Engineer: A binder for this site on Gemella small ribosomal subunit protein bS6 has to cover greasy and aromatic side chains while accommodating the charges and backbone groups among them. Ours is an antibody Fv, numbered sequentially along each chain.

The target is: MRKYEVMFAVQPRIDEEAKKAVVDRFVNILSEGAEAVEVKDLGKKRLAYEIEDFSDAYYYVVELTSATDASTKEFDRLAKISDDIIRHMVVRLEK

The starting design is: VH: QVQLQQSGPRLVRPSQTLSLTCAISGDSISNTDAVWSWIRQSPSRGLEWLGRTPLHKGWKDDYAVSVKSRITVNPDTSRNQFTLQLNSVTPEDTALYYCARNINDFGAEGEVFAYWGQGTLVTVSS VL: QSALTQPASVSGSPGQSITISCTGTSSDDVYMDAVSWYQQHPDKAPKVLLYEVSKRASGVSSRFSGSKSGNTASLTISGLQAEDQADYHCSSQDDKHYVVFGGGTKLTVL

In silico complex, binder last:
Amino acid sequence: MRKYEVMFAVQPRIDEEAKKAVVDRFVNILSEGAEAVEVKDLGKKRLAYEIEDFSDAYYYVVELTSATDASTKEFDRLAKISDDIIRHMVVRLEK
Amino acid sequence: QVQLQQSGPRLVRPSQTLSLTCAISGDSISNTDAVWSWIRQSPSRGLEWLGRTPLHKGWKDDYAVSVKSRITVNPDTSRNQFTLQLNSVTPEDTALYYCARNINDFGAEGEVFAYWGQGTLVTVSS
Amino acid sequence: QSALTQPASVSGSPGQSITISCTGTSSDDVYMDAVSWYQQHPDKAPKVLLYEVSKRASGVSSRFSGSKSGNTASLTISGLQAEDQADYHCSSQDDKHYVVFGGGTKLTVL
Repeated sequence: MRKYEVMFAVQPRIDEEAKKAVVDRFVNILSEGAEAVEVKDLGKKRLAYEIEDFSDAYYYVVELTSATDASTKEFDRLAKISDDIIRHMVVRLEK
Repeated sequence: QVQLQQSGPRLVRPSQTLSLTCAISGDSISNTDAVWSWIRQSPSRGLEWLGRTPLHKGWKDDYAVSVKSRITVNPDTSRNQFTLQLNSVTPEDTALYYCARNINDFGAEGEVFAYWGQGTLVTVSS
Repeated sequence: QSALTQPASVSGSPGQSITISCTGTSSDDVYMDAVSWYQQHPDKAPKVLLYEVSKRASGVSSRFSGSKSGNTASLTISGLQAEDQADYHCSSQDDKHYVVFGGGTKLTVL
């Protein structure tokens, strides 16, 4: 089993309903075939540099366990083309 | 381990272009969490940030106001390196030049320079 | 003039604790929650010690600690050792994400 830590940042000019929908969608993507899914909301954090004229973003960390990298690869693919996910990073944790 | 190796001339004449190269090993210039920067140091001004270039979607280059009209930072993905060009140099541009990369911390709220090149002392003189 | 002000020099004896300050000027809106600290020995590139005020970079001794009060960040070096003799720089960003360095502090170990 592989442990993953997935971090992503949602653009800040989004209302709470739309933000919840985006987060729920991407957490559902990560949850496919995964166990022990835990979502941490880190709140609004300052970016270290501007991305598309944004200076801050809503940060999330998802921890999960999976036999494969299938859900994290699909997350990576969809996050790259999303207008709402402005940063993301998938880390495989070593045991 | 990430290493930054600098190269370029150490003497440049006034009004010419200063050009320096930073070669990257142990990481990719296309790393989406990486920010590549130039910083210089002189006795009169101390450490001075010159600019950054993140290779990321929605990215833009940022350059310090003091050099913005004269500076370009160019990535070269095929050689895994990036360059600094500073046009129309004067003796005030004499400094020790460093390239740098940010720290590996996704949530860092500021740019933190964890990896530095060895430095290149550039003298601008006739 | 830098938007981050540091004392030009500080000194201490082996085994003592010393503190170096880094104060933001109100006119530049420097983000003091993102202050980082760098140690620089002669003829060497700077080495990051702390970031986000108090987070230690990987491999940095717990003798180095950081804090912030109001618009002033502080680096504290406990159990001062001869090899701590170096220049120390603070850094952060202004409201446009431009990087600012303090003027630097020369630490002398007596």

Analyst: The structures and binding effects, however plausible, are all computed rather than measured.

Engineer: Light His97 lies against target Arg46, Ala48, Tyr49, Glu50 and Ser55, and hydrogen-bonds to the Leu47 backbone. Would you expect aspartate in its place to loosen the binder's hold?

Analyst: Yes, the predicted hold loosens greatly, and the mutant has no reliable placement. Aspartate probably fails to replace the ring's broad contact, and it brings a negative charge near target Glu50.

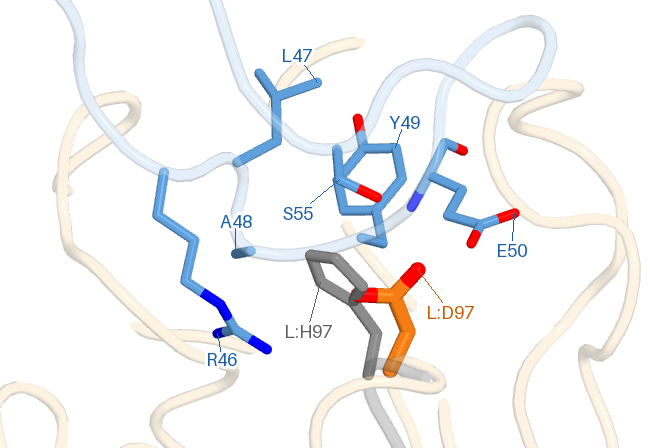
Aspartate in place of light His97 is overlaid on the earlier pose beside target Arg46 to Glu50 and Ser55, with the old side chain gray, the new one orange and target residues blue. Only one of the repeated predictions is pictured each time, with dashes for its possible hydrogen bonds; the text counts only contacts that most of the models share.

Engineer: Heavy Arg52 rests on target Tyr49. Would valine in its place make a stronger or a weaker candidate?

Analyst: Much weaker, the predictions suggest, with no convincing bound arrangement. Arginine can lay its long, flat-ended cation against an aromatic ring, which short valine presumably cannot reach.

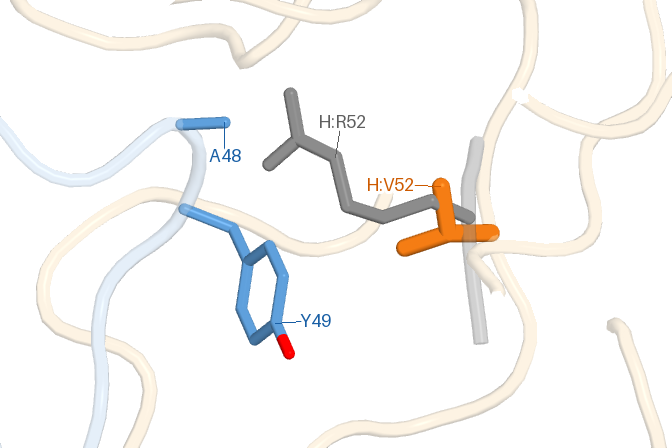
Valine in place of heavy Arg52 is overlaid on the earlier pose near target Ala48 and Tyr49.

Engineer: Heavy Glu111 only grazes target Ala48. If we put arginine in its place, do we lose affinity?

Analyst: Yes, predicted affinity falls sharply, and the binding geometry becomes uncertain. So faint a contact does not explain that. Reversing the charge might disturb the binder's own loops or repel target Arg46.

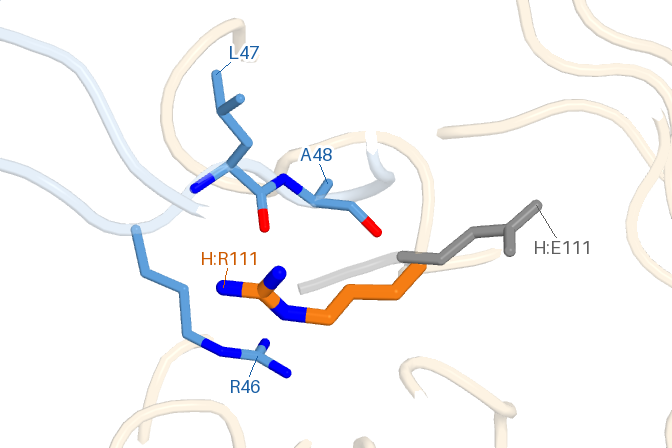
Arginine in place of heavy Glu111 is overlaid on the earlier pose near target Arg46, Leu47 and Ala48.

Engineer: Heavy Lys57 hydrogen-bonds to the target backbone at Ala79, Lys80, Ser82 and Ile85, and touches Ile86. If tryptophan in its place were the only difference, would binding remain the same?

Analyst: No, computed binding would decrease greatly, and no dependable pose emerges. Lysine's small charged tip suits a cluster of backbone carbonyls, where a bulky indole probably cannot substitute.

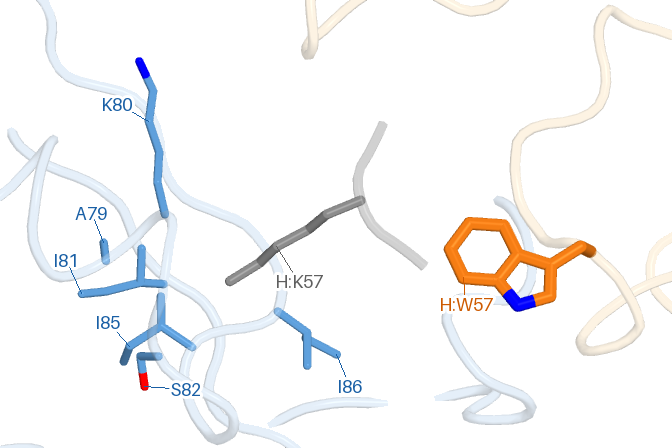
Tryptophan in place of heavy Lys57 is overlaid on the earlier pose near target Ala79 to Ser82, Ile85 and Ile86.

Engineer: Light Gln93 hydrogen-bonds to target Arg46 and the Ala48 backbone. How does aspartate in its place alter recognition?

Analyst: Predicted recognition worsens severely, leaving the binder's position unresolved. An acid beside arginine sounds attractive, but aspartate is shorter and lacks the amide's hydrogen-bond donor, which may outweigh the attraction. The starting design remains the current lead.

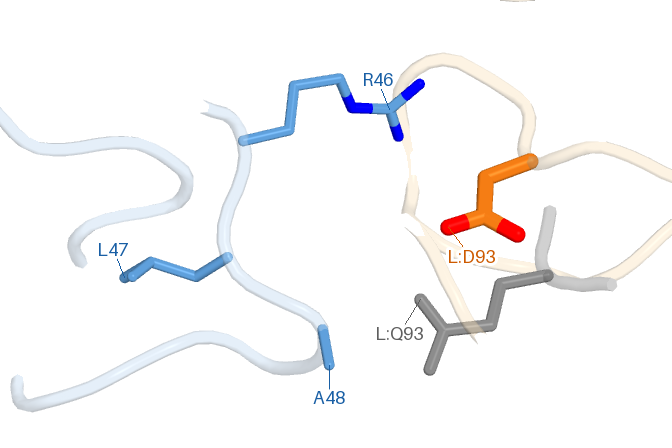
Aspartate in place of light Gln93 appears with target Arg46, Leu47 and Ala48.

Engineer: Heavy Gly107, in CDR-H3, just brushes target Lys45 and Tyr59. Would you expect tyrosine in its place to loosen the hold?

Analyst: No, the modelled hold tightens, and this mutant becomes the current lead. The ring settles against target Met7, Leu42, Lys45, Tyr59 and Val61. Covering that largely nonpolar strand surface seems to outweigh losing a hydrogen bond from heavy Glu109 to the target Arg46 backbone.

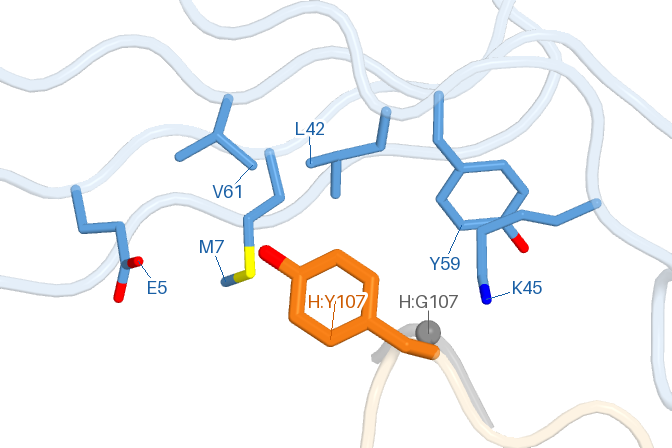
Tyrosine in place of heavy Gly107 appears with target Met7, Leu42, Lys45, Tyr59 and Val61.

Engineer: Heavy Val35, in CDR-H1, touches target Tyr49. Would tryptophan in its place make a stronger or a weaker candidate?

Analyst: Weaker, by prediction. Tryptophan still meets target Tyr49 but gains no other partner, so its extra bulk may simply crowd the site.

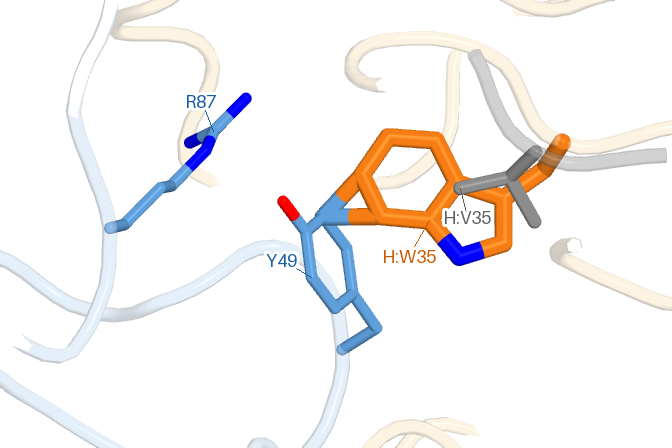
Tryptophan in place of heavy Val35 appears with target Tyr49 and Arg87.

Engineer: Heavy Tyr107 covers that patch around target Met7 and Val61. If we put phenylalanine in its place, do we lose affinity?

Analyst: No, we gain predicted affinity, and Phe107 is carried forward in the current lead. It touches the same target residues, so the contacts alone do not explain the gain. Perhaps tyrosine's hydroxyl gives up water there without finding a good partner.

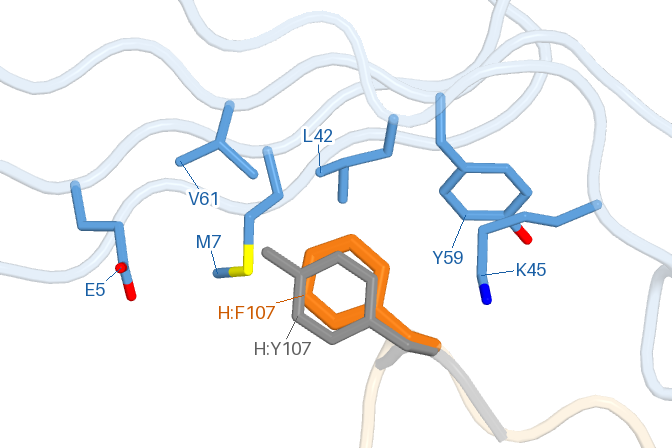
Phenylalanine in place of heavy Tyr107 appears with target Met7, Leu42, Lys45, Tyr59 and Val61.

Engineer: Light Tyr31, in CDR-L1, leans on target Arg46. With tryptophan in its place as the only difference from the current lead, would binding remain the same?

Analyst: No, it is expected to decrease. The new ring still meets target Arg46, but that arginine loses its hydrogen bonds with heavy Glu109 and light Gln93 and its contact with light His97. Heavy Lys57 gains a bond to the target Lys80 backbone. The larger ring plausibly unsettles the fit around the arginine.

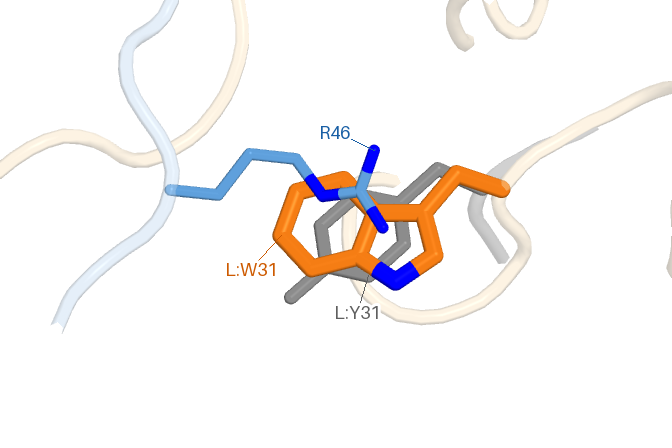
Tryptophan in place of light Tyr31 appears with target Arg46.

Engineer: Heavy Gly110 skims target Arg46 and Ala48. How does serine in its place alter recognition?

Analyst: Predicted recognition is essentially unchanged, so glycine stays. Serine makes the same faint contacts. Elsewhere, gains and losses in CDR-H2 seem to cancel: heavy Trp59 picks up target Ile51 and Arg87, for example, while heavy Pro54 leaves target Tyr49.

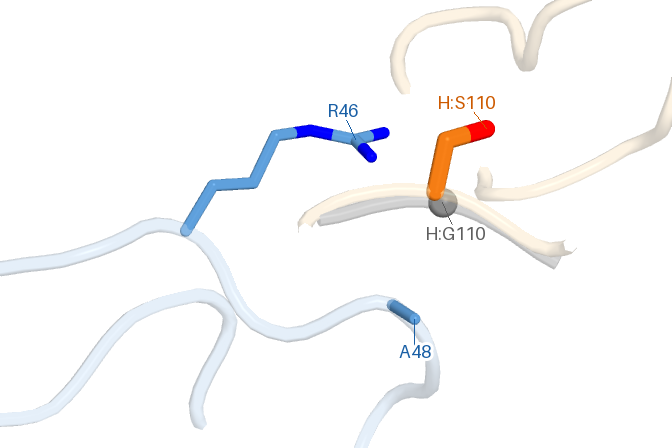
Serine in place of heavy Gly110 appears with target Arg46 and Ala48.

Engineer: Back to heavy Arg52, which lies on target Tyr49. Would you expect lysine in its place to loosen the hold?

Analyst: Yes, the computed hold loosens. Lysine scarcely reaches the tyrosine. Among other shifts, heavy Pro54 also loses that ring, and target Arg46 trades a hydrogen bond with light Asp94 for one with light His97. Taken with valine, this suggests that arginine's reach and flat end matter, and charge alone is insufficient.

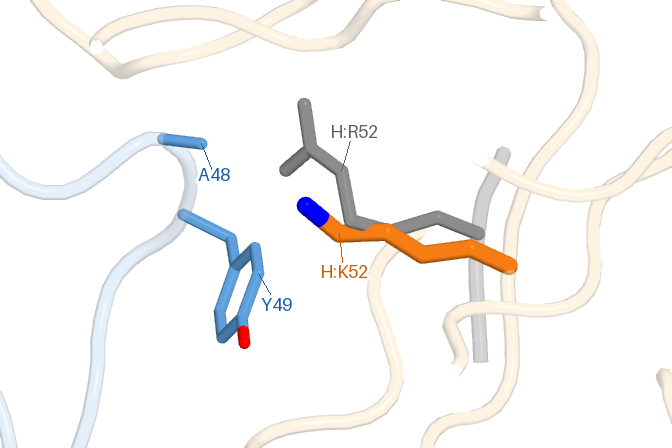
Lysine in place of heavy Arg52 appears with target Ala48 and Tyr49.

Engineer: Heavy Phe106 nestles among target Met7, Phe8, Tyr59, Arg87, His88 and Met89, and its backbone hydrogen-bonds to Arg87. Would asparagine in its place make a stronger or a weaker candidate?

Analyst: Far weaker, as modelled, and the pose shifts. Asparagine keeps the backbone bond and adds hydrogen bonds to target Arg87 and the His88 backbone, but its packing shrinks to Arg87 and Met89. The new polar bonds apparently cannot repay the lost hydrophobic burial.

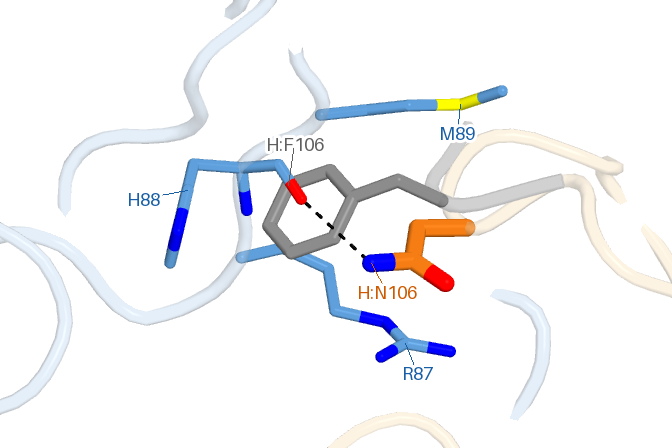
Asparagine in place of heavy Phe106 appears with target Arg87, His88 and Met89, with the old binder overlaid on the new pose.

Engineer: Light His97 still spans the target loop around Tyr49 and bonds to the Leu47 backbone. If we put valine in its place, do we lose affinity?

Analyst: Yes, predicted affinity falls steeply. Valine retains only target Tyr49, and its side chain cannot hydrogen-bond. Since both an acid and a small hydrophobe fare badly, the position probably needs histidine's combination of a flat ring and a polar nitrogen.

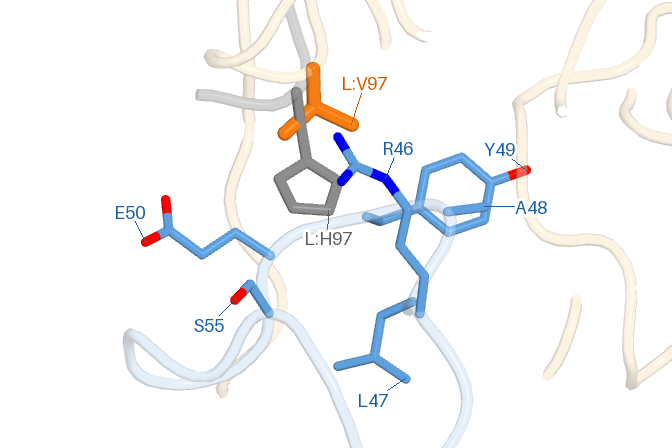
Valine in place of light His97 appears with target Arg46 to Glu50 and Ser55.

Engineer: Heavy Pro54, in CDR-H2, also touches target Tyr49. If phenylalanine in its place were the only difference, would binding remain the same?

Analyst: No, predicted binding would increase, and this mutation joins the current lead. Phenylalanine keeps the Tyr49 contact, and heavy His56 gains a hydrogen bond to target Glu52. Ring-to-ring packing or a loop freed from proline's constraint may be responsible. Heavy Glu109 and light Gln93 lose hydrogen bonds to target Arg46, so those particular bonds appear dispensable here.

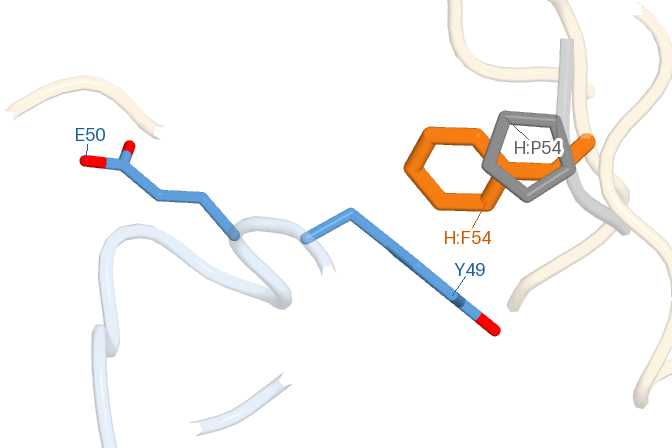
Phenylalanine in place of heavy Pro54 appears with target Tyr49 and Glu50.

Engineer: Light Asp95 makes glancing contact with target Arg46, Glu50 and Ser55. How does glutamate in its place alter recognition?

Analyst: Modelled recognition is about the same, so aspartate stays. Glutamate brushes only target Glu50 and Ser55. Keeping the charge at a peripheral position probably changes little.

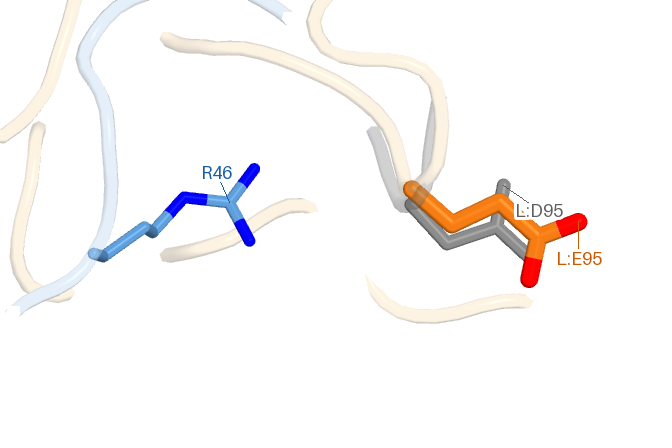
Glutamate in place of light Asp95 appears with target Arg46.

Engineer: Heavy Phe106 bridges the target strands bearing Met7, Tyr59 and Met89. Would you expect isoleucine in its place to loosen the hold?

Analyst: Yes, the predicted hold loosens greatly. Isoleucine preserves the backbone bond to target Arg87 but packs against only Met7 and Met89. Alongside asparagine, this suggests that being greasy is not enough, and that the site needs a broad ring.

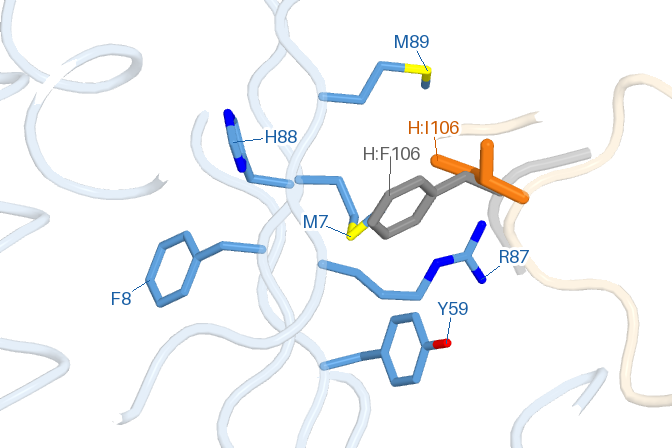
Isoleucine in place of heavy Phe106 appears with target Met7, Phe8, Tyr59 and Arg87 to Met89.

Engineer: Heavy Asn104 has no persistent contact with the target. Would aspartate in its place make a stronger or a weaker candidate?

Analyst: Neither; it is predicted to be about equivalent, and the current lead stands. Aspartate also finds no lasting target partner, which may be why the added charge is tolerated.

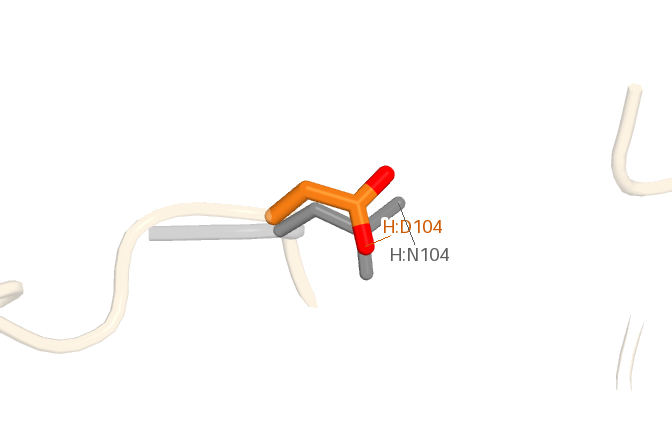
Aspartate in place of heavy Asn104 appears with no target residue near enough to draw.

Engineer: Which design comes out best overall?

Analyst: The one with phenylalanine in place of both heavy Pro54 and heavy Gly107. It is predicted to bind far better than the start, with a confidently modelled interface.

Its sequence is: VH: QVQLQQSGPRLVRPSQTLSLTCAISGDSISNTDAVWSWIRQSPSRGLEWLGRTFLHKGWKDDYAVSVKSRITVNPDTSRNQFTLQLNSVTPEDTALYYCARNINDFFAEGEVFAYWGQGTLVTVSS VL: QSALTQPASVSGSPGQSITISCTGTSSDDVYMDAVSWYQQHPDKAPKVLLYEVSKRASGVSSRFSGSKSGNTASLTISGLQAEDQADYHCSSQDDKHYVVFGGGTKLTVL

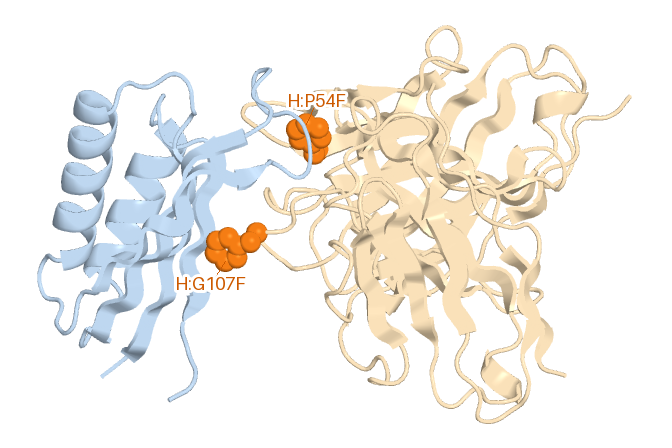
The whole final complex shows the target in pale blue and the binder in pale orange, with side chains that differ from the start as orange spheres.

Engineer: What does this target want from a binder, then?

Analyst: The predictions favor aromatic rings on its strand surface, with phenylalanine at heavy 106 and 107. At 107, tyrosine beats glycine, but the plain ring does better still. Around target Tyr49, they favor phenylalanine at heavy 54, compact valine at heavy 35 and arginine at heavy 52, although that arginine is not among the final design's main contacts.

The polar parts appear to need specific shapes: histidine at light 97 to cover the target loop and bond to its backbone, tyrosine at light 31 against target Arg46, and lysine at heavy 57, which ends up pairing with target Glu52 and bonding to the Ser82 backbone. Modest mutations at heavy 104, heavy 110 and light 95 make little predicted difference.

The predictions argue against removing the rings at heavy 106 or light 97, and against tryptophan at heavy 35, heavy 57 or light 31. They also disfavor aspartate at light 93 and arginine at heavy 111, so a residue with little direct contact is not necessarily free to change.